Student: The target is an RNA-binding protein from a Lachnospiraceae bacterium: MKGEFAGSVSGHDKGRIYVIIEEHEDSVMLCDGKHRTLDRLKKKNRKHVQIVKRHIFNEVIIEKLSGGEEVTDEEIKRAIRLYCRERGNDSILKGDRTGSN

The starting nanobody, numbered sequentially rather than by an antibody scheme, is: QVQLVESGGGLVQAGGSLRLSCAASGSTSRIYAMGWYRQAPGKERELVAAIYNSRSSTYYADSVKGRFTISRDNAKNTVYLQMNSLKPEDTAVYYCAAADVETFTVYWGQGTQVTVSS

Modelled complex:
Amino acid sequence: MKGEFAGSVSGHDKGRIYVIIEEHEDSVMLCDGKHRTLDRLKKKNRKHVQIVKRHIFNEVIIEKLSGGEEVTDEEIKRAIRLYCRERGNDSILKGDRTGSN
Amino acid sequence: QVQLVESGGGLVQAGGSLRLSCAASGSTSRIYAMGWYRQAPGKERELVAAIYNSRSSTYYADSVKGRFTISRDNAKNTVYLQMNSLKPEDTAVYYCAAADVETFTVYWGQGTQVTVSS
């Protein structure tokens, strides 16, 4: 669902956490506010992401997206960091990024 | 800075009820949402219920829908979790949480133990 957190389960970004910005029949459009910003979404097959447990900030993002309020890359990045820290490092963002490679 | 104080936990038999309270104090004007998480031993903390200021909307985890009700008393800056038809699997430490959307920070209470015996 739009605004939910999703983890990549395959590919070079396996283990990375995103917010779902758009849903399509076979794919989702993803943003982490860092590697993939709102103006440069990542497309992944639905089969290659797993919806993670609901966080209080998921509902904040859902409300903003539904109500037409602006969501920013910084807000998305911070929400993902909070989620990851609260899970006790069990899903710390990992994977390769092309910026340094 | 926001301080959260939980109360109302305890020991109850299966099928029973408890009401949790969470009083917020400090710089609460920017709190967009308040809610309850729970954590059982050896398990990840999970969001159980949340209530949102601007739309009176609520969230409930599937495991508690129809049994738990979250509510808010804005005059007291307090949220409540009415827990009915309690089951042993509801046994956990329950944490109040408050979301500040200006700083994207979550404030946490100290936790209150809920134990449901069979």

Where does it sit?

Tutor: On the target's loop from Lys53 to Phe57 and the neighboring helices, which carry Glu59, Val60, Glu63 and Arg78. Every structure here, and every verdict on whether binding rises, falls or holds, is computed rather than measured.

Student: Would Y59L+T103I+F104E help or hurt? Binder Tyr59 lies against target Arg54 and Glu59; in CDR3, Thr103 grazes target Arg78, and Phe104 covers target Phe57, Glu75, Arg78 and Ala79.

Tutor: Hurt badly, the prediction says. No reliable pose emerges. A charge on that partly greasy patch may be costly, though three mutations share the blame.

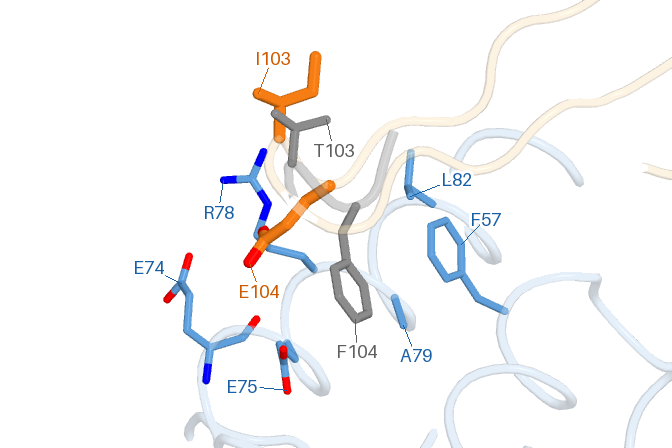
F104E and T103I near target Phe57 and Arg78, overlaid on the earlier pose, with old side chains gray, new ones orange and target residues blue. Each close-up shows one of several predicted models, with close polar atoms joined by dashes; the text goes by what most predictions agree on, which may be fewer bonds.

Student: Does Y32V+Y52K+F104Q make the association less stable? Besides Phe104, it replaces CDR1's Tyr32, on target Val60 and Glu63, and CDR2's Tyr52, on target Glu59.

Tutor: Yes, predicted stability falls, and the pose is uncertain. Losing three aromatic rings probably removes too much packing.

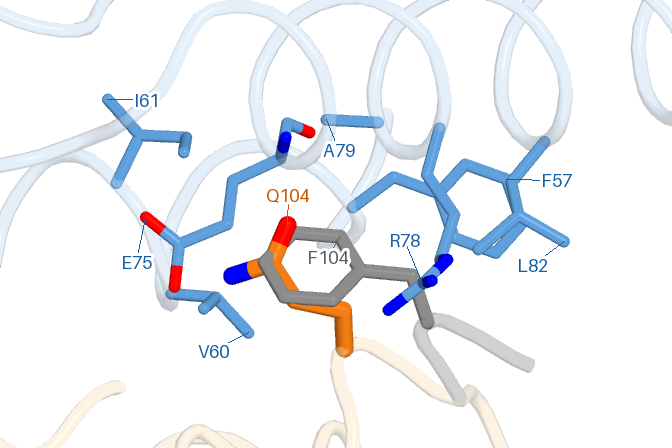
F104Q near target Phe57, Glu75 and Arg78.

Student: Consider Y59G+D100E+T103N, which changes Tyr59 and two binder residues that only brush target Phe57 and Arg78. Does it raise, lower or preserve binding?

Tutor: Lowers it, computationally, with no dependable pose. Glycine cannot replace the tyrosine's packing, which is one possible cause.

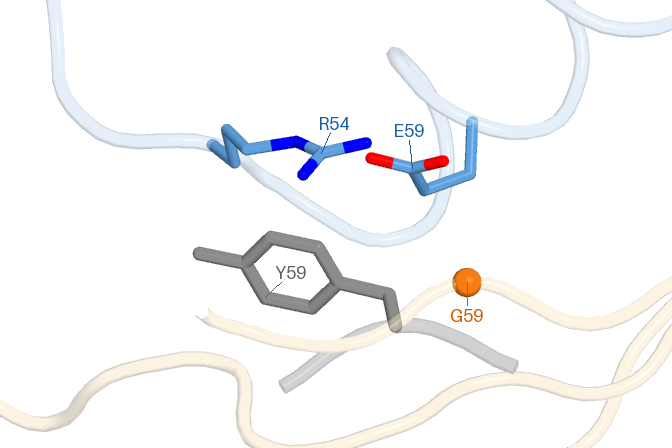
Y59G beside target Arg54 and Glu59.

Student: Is Y52L+F104V harmful or helpful? Those rings rest on target Glu59 and the Phe57 patch, respectively.

Tutor: Very helpful, in the model, so this becomes the current lead. Binder Leu52 packs against target Glu63, Val104 keeps the phenylalanine's partners, and the backbone of framework Arg45 gains a hydrogen bond to target Lys53. Smaller nonpolar side chains may seat better, but neither mutation is tested alone.

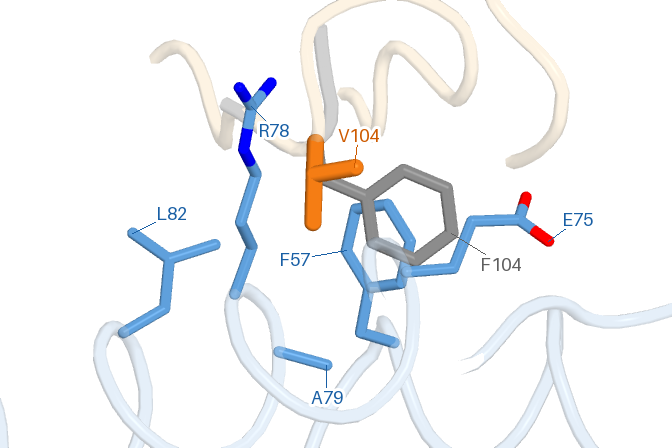
F104V against target Phe57, Glu75, Arg78 and Ala79.

Student: Is R55S+V101L worse at binding than the current lead? Binder Arg55 forms a salt bridge with target Glu63, and Val101 touches target Val60.

Tutor: Yes, it is predicted to be worse. Binder Ser55 offers Glu63 only a hydrogen bond, and Leu101 hardly reaches target Phe57 and Val60. The salt bridge seems to go uncompensated.

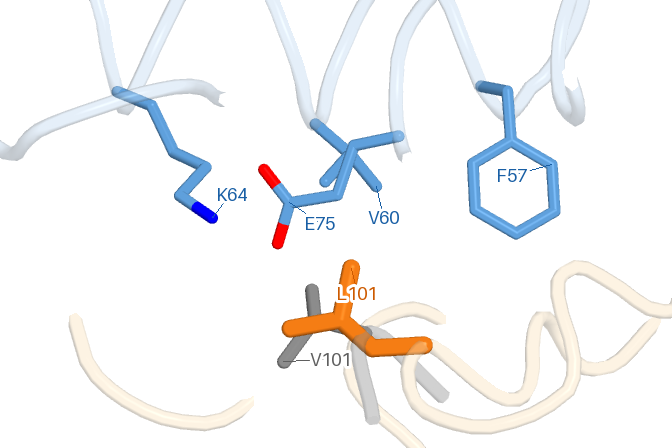
V101L near target Phe57 and Val60.

Student: Does R55S+V104E cost us anything? It changes that same arginine and the valine on the target's Phe57 patch.

Tutor: Yes, much predicted binding is lost, along with any clear pose. Glutamate at binder position 104 may dislike being buried near target Glu75.

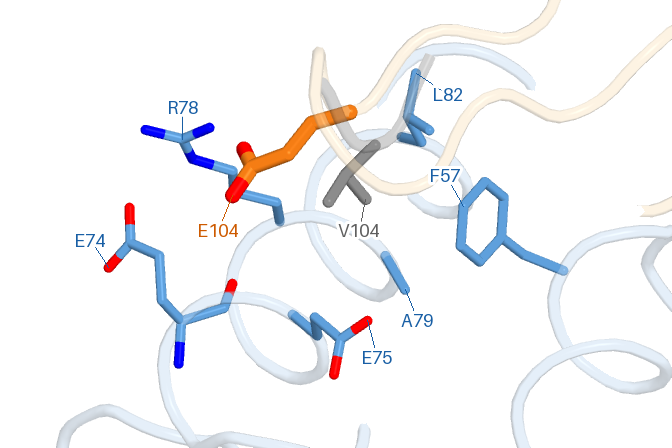
V104E near target Phe57, Glu75 and Arg78, overlaid on the earlier pose.

Student: Would A97F+V106Y help or hurt? In CDR3, Ala97 skims target Ile56, while Val106 packs against Ile56 and Phe57.

Tutor: The model says hurt, severely, and cannot place the binder confidently. Two large rings may overcrowd the target loop.

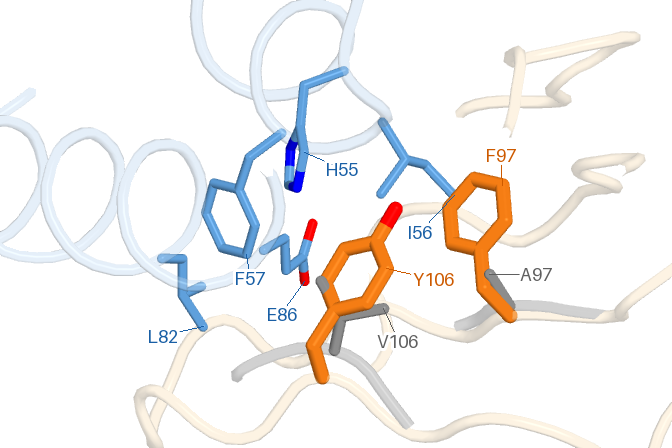
V106Y and A97F near target Ile56 and Phe57, overlaid on the earlier pose.

Student: Does G35E+T105E destabilize the association? Binder Gly35 lightly touches target Ile56, and Thr105 lightly touches target Phe57 and Leu82.

Tutor: Yes, the computed association is far less stable, with no trustworthy pose. A glutamate where glycine was could force bulk and charge against Ile56.

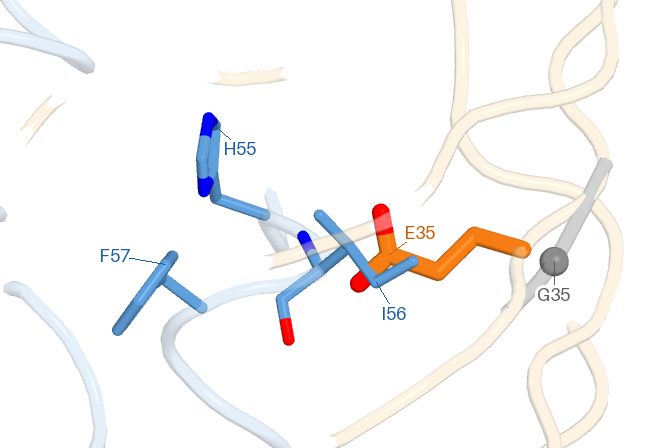
G35E near target Ile56, overlaid on the earlier pose.

Student: Consider A33V+V101L+T105E. Binder Ala33 sits on target Ile56, Val101 on Val60, and Thr105 near Phe57 and Leu82. What happens to binding?

Tutor: It rises in the prediction, making this the current lead. The pose shifts: binder Val33 stays on Ile56, Leu101 moves onto target Glu75, Arg78 and Ala79, and Glu105 pairs with target Arg85. Binder Tyr32 trades several contacts for target Leu82 and a hydrogen bond to Phe57's backbone. V101L and T105E both appeared in losing variants, so their value probably depends on context.

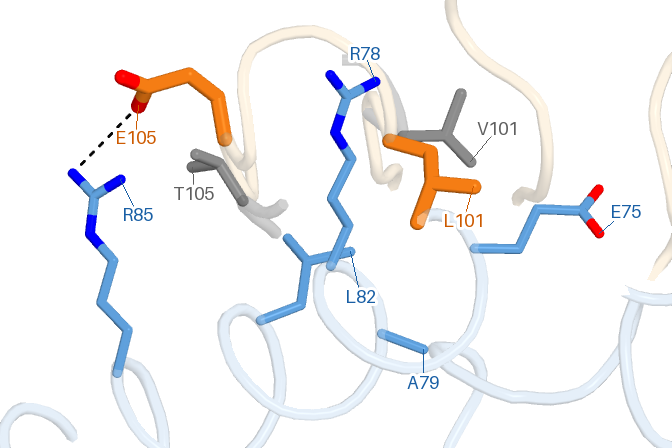
V101L and T105E near target Arg78 and Arg85, with the old binder overlaid on the new pose.

Student: Is L52R+A99L harmful or helpful? Binder Leu52 now spans target Glu59, Val60 and Glu63, while Ala99 meets target Phe57 and Leu82.

Tutor: Very harmful, by prediction. Binder Arg52 gains a salt bridge to Glu63 but leaves Glu59 and Val60, Leu99 lands on target Ile56, and Tyr32 loses its hold on Phe57 and Leu82. The ion pair apparently cannot repay the disturbed packing.

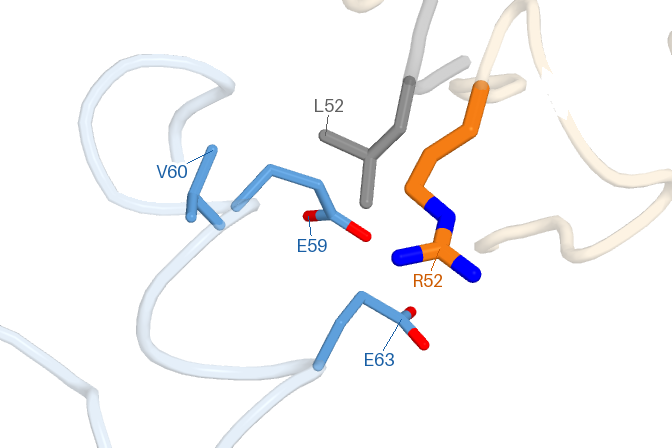
L52R beside target Glu59, Val60 and Glu63.

Student: Is Y59S+L101A+E105D worse than the current lead? Binder Tyr59 covers target Arg54 and Glu59, Leu101 lies on the Arg78 helix, and Glu105 pairs with Arg85.

Tutor: Yes, far worse in the model, with a shifted pose. Binder Ser59 hydrogen-bonds to the tyrosine's partners and Asp105 keeps the salt bridge, but Ala101 makes no lasting contact. Again, polar bonds seem a poor substitute for packing.

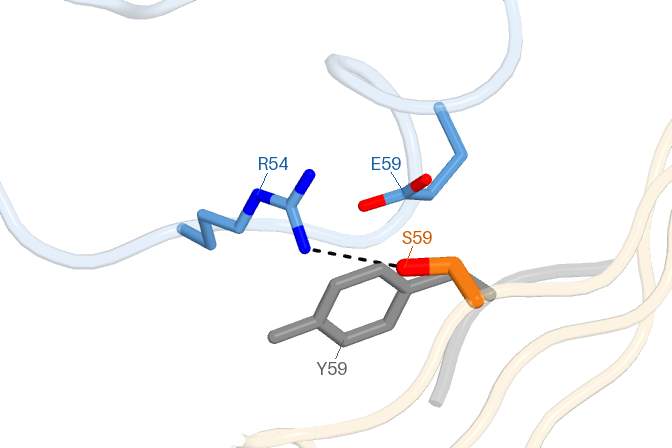
Y59S beside target Arg54 and Glu59.

Student: Does S54R+R55S cost us anything? In CDR2, Ser54 has no stable contact, while Arg55 now bridges target Glu63 and Glu69.

Tutor: No, it gains predicted binding and becomes the current lead. The binder's new Arg54 takes over both salt bridges and packs on target Val60 and Lys64, despite the lysine's like charge. Ser55 hydrogen-bonds to Glu63. Earlier R55S variants had no replacement arginine, which may explain part of the difference.

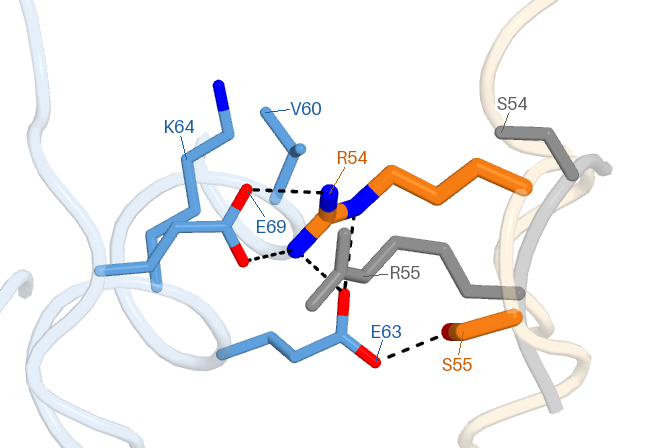
S54R and R55S near target Val60, Glu63, Lys64 and Glu69.

Student: Would L101D+V106L help or hurt? Binder Leu101 rests on target Glu75, Arg78 and Ala79, and Val106 on target Phe57.

Tutor: Hurt greatly, the model indicates. Binder Leu106 adds contacts with target Ile56 and Glu86, but Asp101 scarcely meets Arg78, and Tyr32 lets go of Phe57 and Leu82. That helix seems to want nonpolar cover more than an opposite charge.

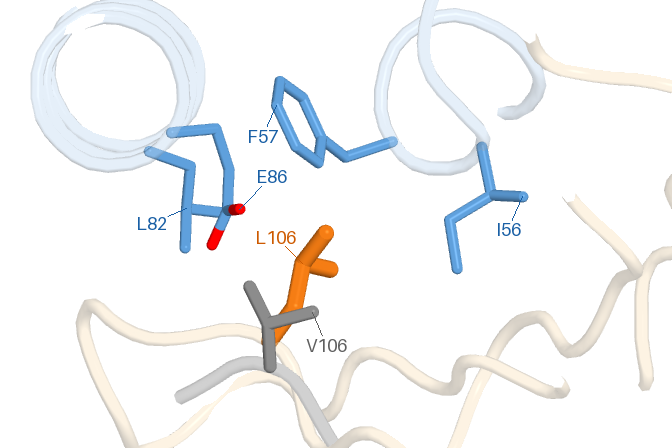
V106L near target Ile56, Phe57 and Glu86.

Student: Does L52K+A98F make the association less stable? Binder Leu52 covers target Glu59, Val60 and Glu63; Ala98 just brushes target Ile56.

Tutor: Yes, much less stable, as computed. Binder Lys52 forms a salt bridge with Glu59 but leaves Val60, and Phe98 finds no steady partner. The pose shifts and Tyr32 loses its grip, perhaps outweighing the charge pair.

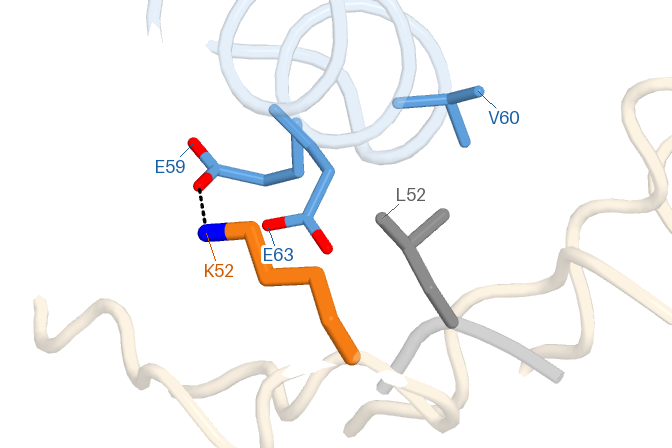
L52K beside target Glu59, Val60 and Glu63.

Student: Consider S55N+E102D+V104A. Binder Ser55 bonds to target Glu63, Glu102 pairs with target Arg78, and Val104 now packs on Arg78, Arg81 and Leu82. Is binding raised, lowered or preserved?

Tutor: Sharply lowered, by prediction. Binder Asn55 keeps the hydrogen bond, but Asp102 swaps the salt bridge for a backbone hydrogen bond, and Ala104 touches only Phe57 and Arg78. Both shortened side chains may lack reach.

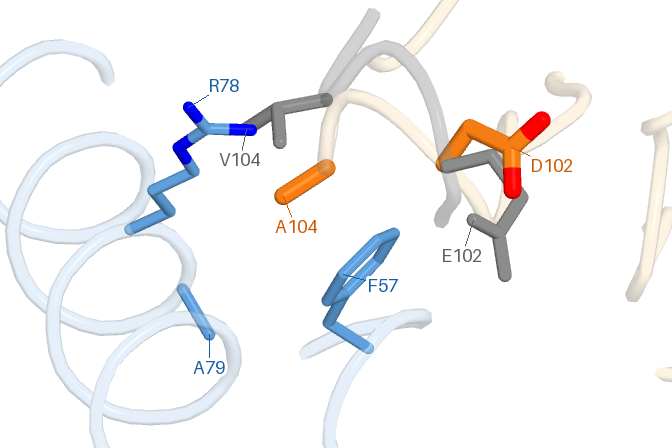
V104A and E102D near target Phe57 and Arg78, with the old binder overlaid on the new pose.

Student: Is L52N+V106L harmful or helpful? These binder positions touch the target's Glu59–Glu63 stretch and Phe57, respectively.

Tutor: Very harmful, the prediction suggests. The pose moves, binder Asn52 retains only Glu63, and although Leu106 adds target Ile56, Tyr32 again loses Phe57 and Leu82. Asparagine may be too polar, or leucine too bulky.

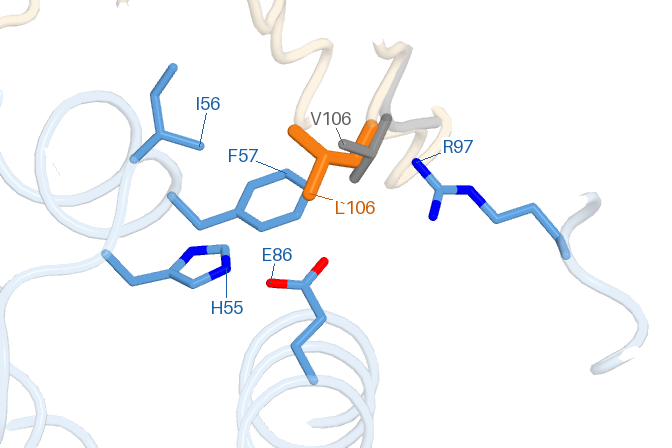
V106L near target Ile56 and Phe57, with the old binder overlaid on the new pose.

Student: Is L52K+Y59D+D100M worse than the current lead? Binder Leu52 and Tyr59 both contact target Glu59, and Asp100 grazes target Leu82.

Tutor: Yes, predicted to be far worse, with no convincing pose. Two packing residues become charged, and binder Asp59 could repel target Glu59.

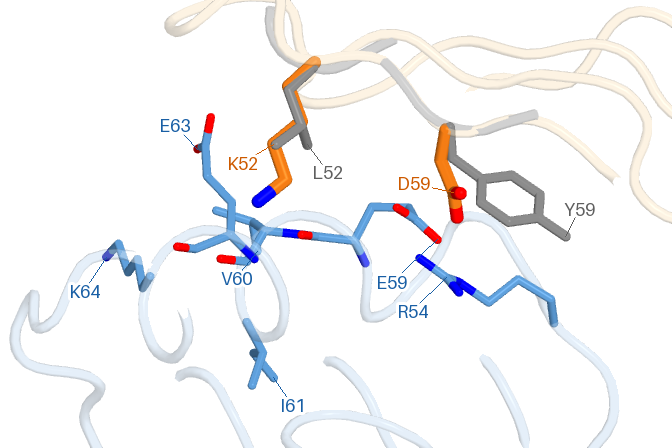
L52K and Y59D near target Arg54, Glu59 and Glu63, overlaid on the earlier pose.

Student: Does L52W+L101Y cost us anything? Those leucines lie on the target's Val60 and Arg78 helices.

Tutor: Yes, the expected loss is large, and the pose is unresolved. Big aromatics may not fit where the leucines did.

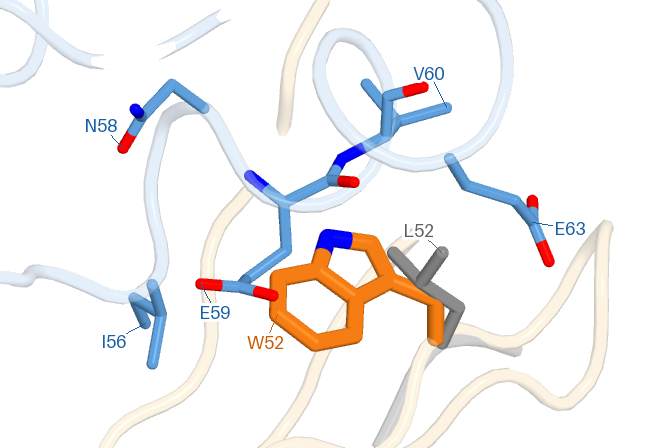
L52W near target Glu59, Val60 and Glu63, overlaid on the earlier pose.

Student: Which design is best overall?

Tutor: The one carrying A33V+Y52L+S54R+R55S+V101L+F104V+T105E. It has a confidently modelled interface and is predicted to bind far better than the start: QVQLVESGGGLVQAGGSLRLSCAASGSTSRIYVMGWYRQAPGKERELVAAILNRSSSTYYADSVKGRFTISRDNAKNTVYLQMNSLKPEDTAVYYCAAADLETVEVYWGQGTQVTVSS

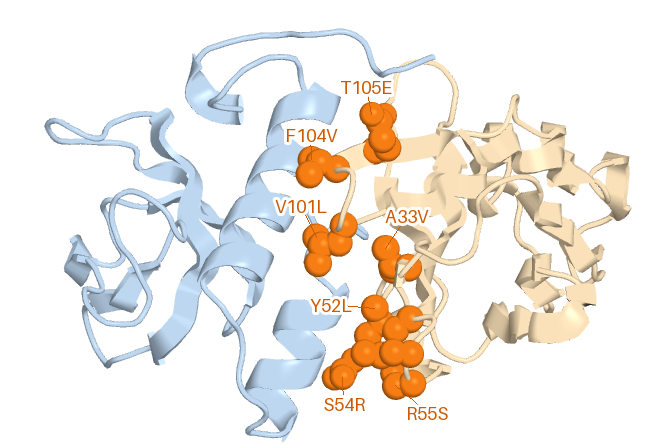
The final complex, with the target pale blue, the binder pale orange and side chains that differ from the start as orange spheres.

Student: So what does this target want from a binder?

Tutor: The predictions favor closely fitted nonpolar packing, supported by well-placed charges. Target Ile56 and Phe57 are covered by binder Val33, Tyr37, Leu47, Ala99 and Val106, with Tyr32 and Tyr37 hydrogen-bonding to their backbone. On the helices, they favor leucine at binder positions 52 and 101, valine at 104 and tyrosine at 59. For charge, they favor binder Arg54 reaching target Glu63 and Glu69, and binder Glu102 meeting target Arg78. The Glu105 salt bridge is absent from the final model, so it is less certain.

They disfavor added bulk near target Ile56 and Phe57, polar or charged replacements at binder positions 52, 59, 101 and 104, and changes that dislodge Tyr32. Since mutations always came in groups, these are inferences from combinations.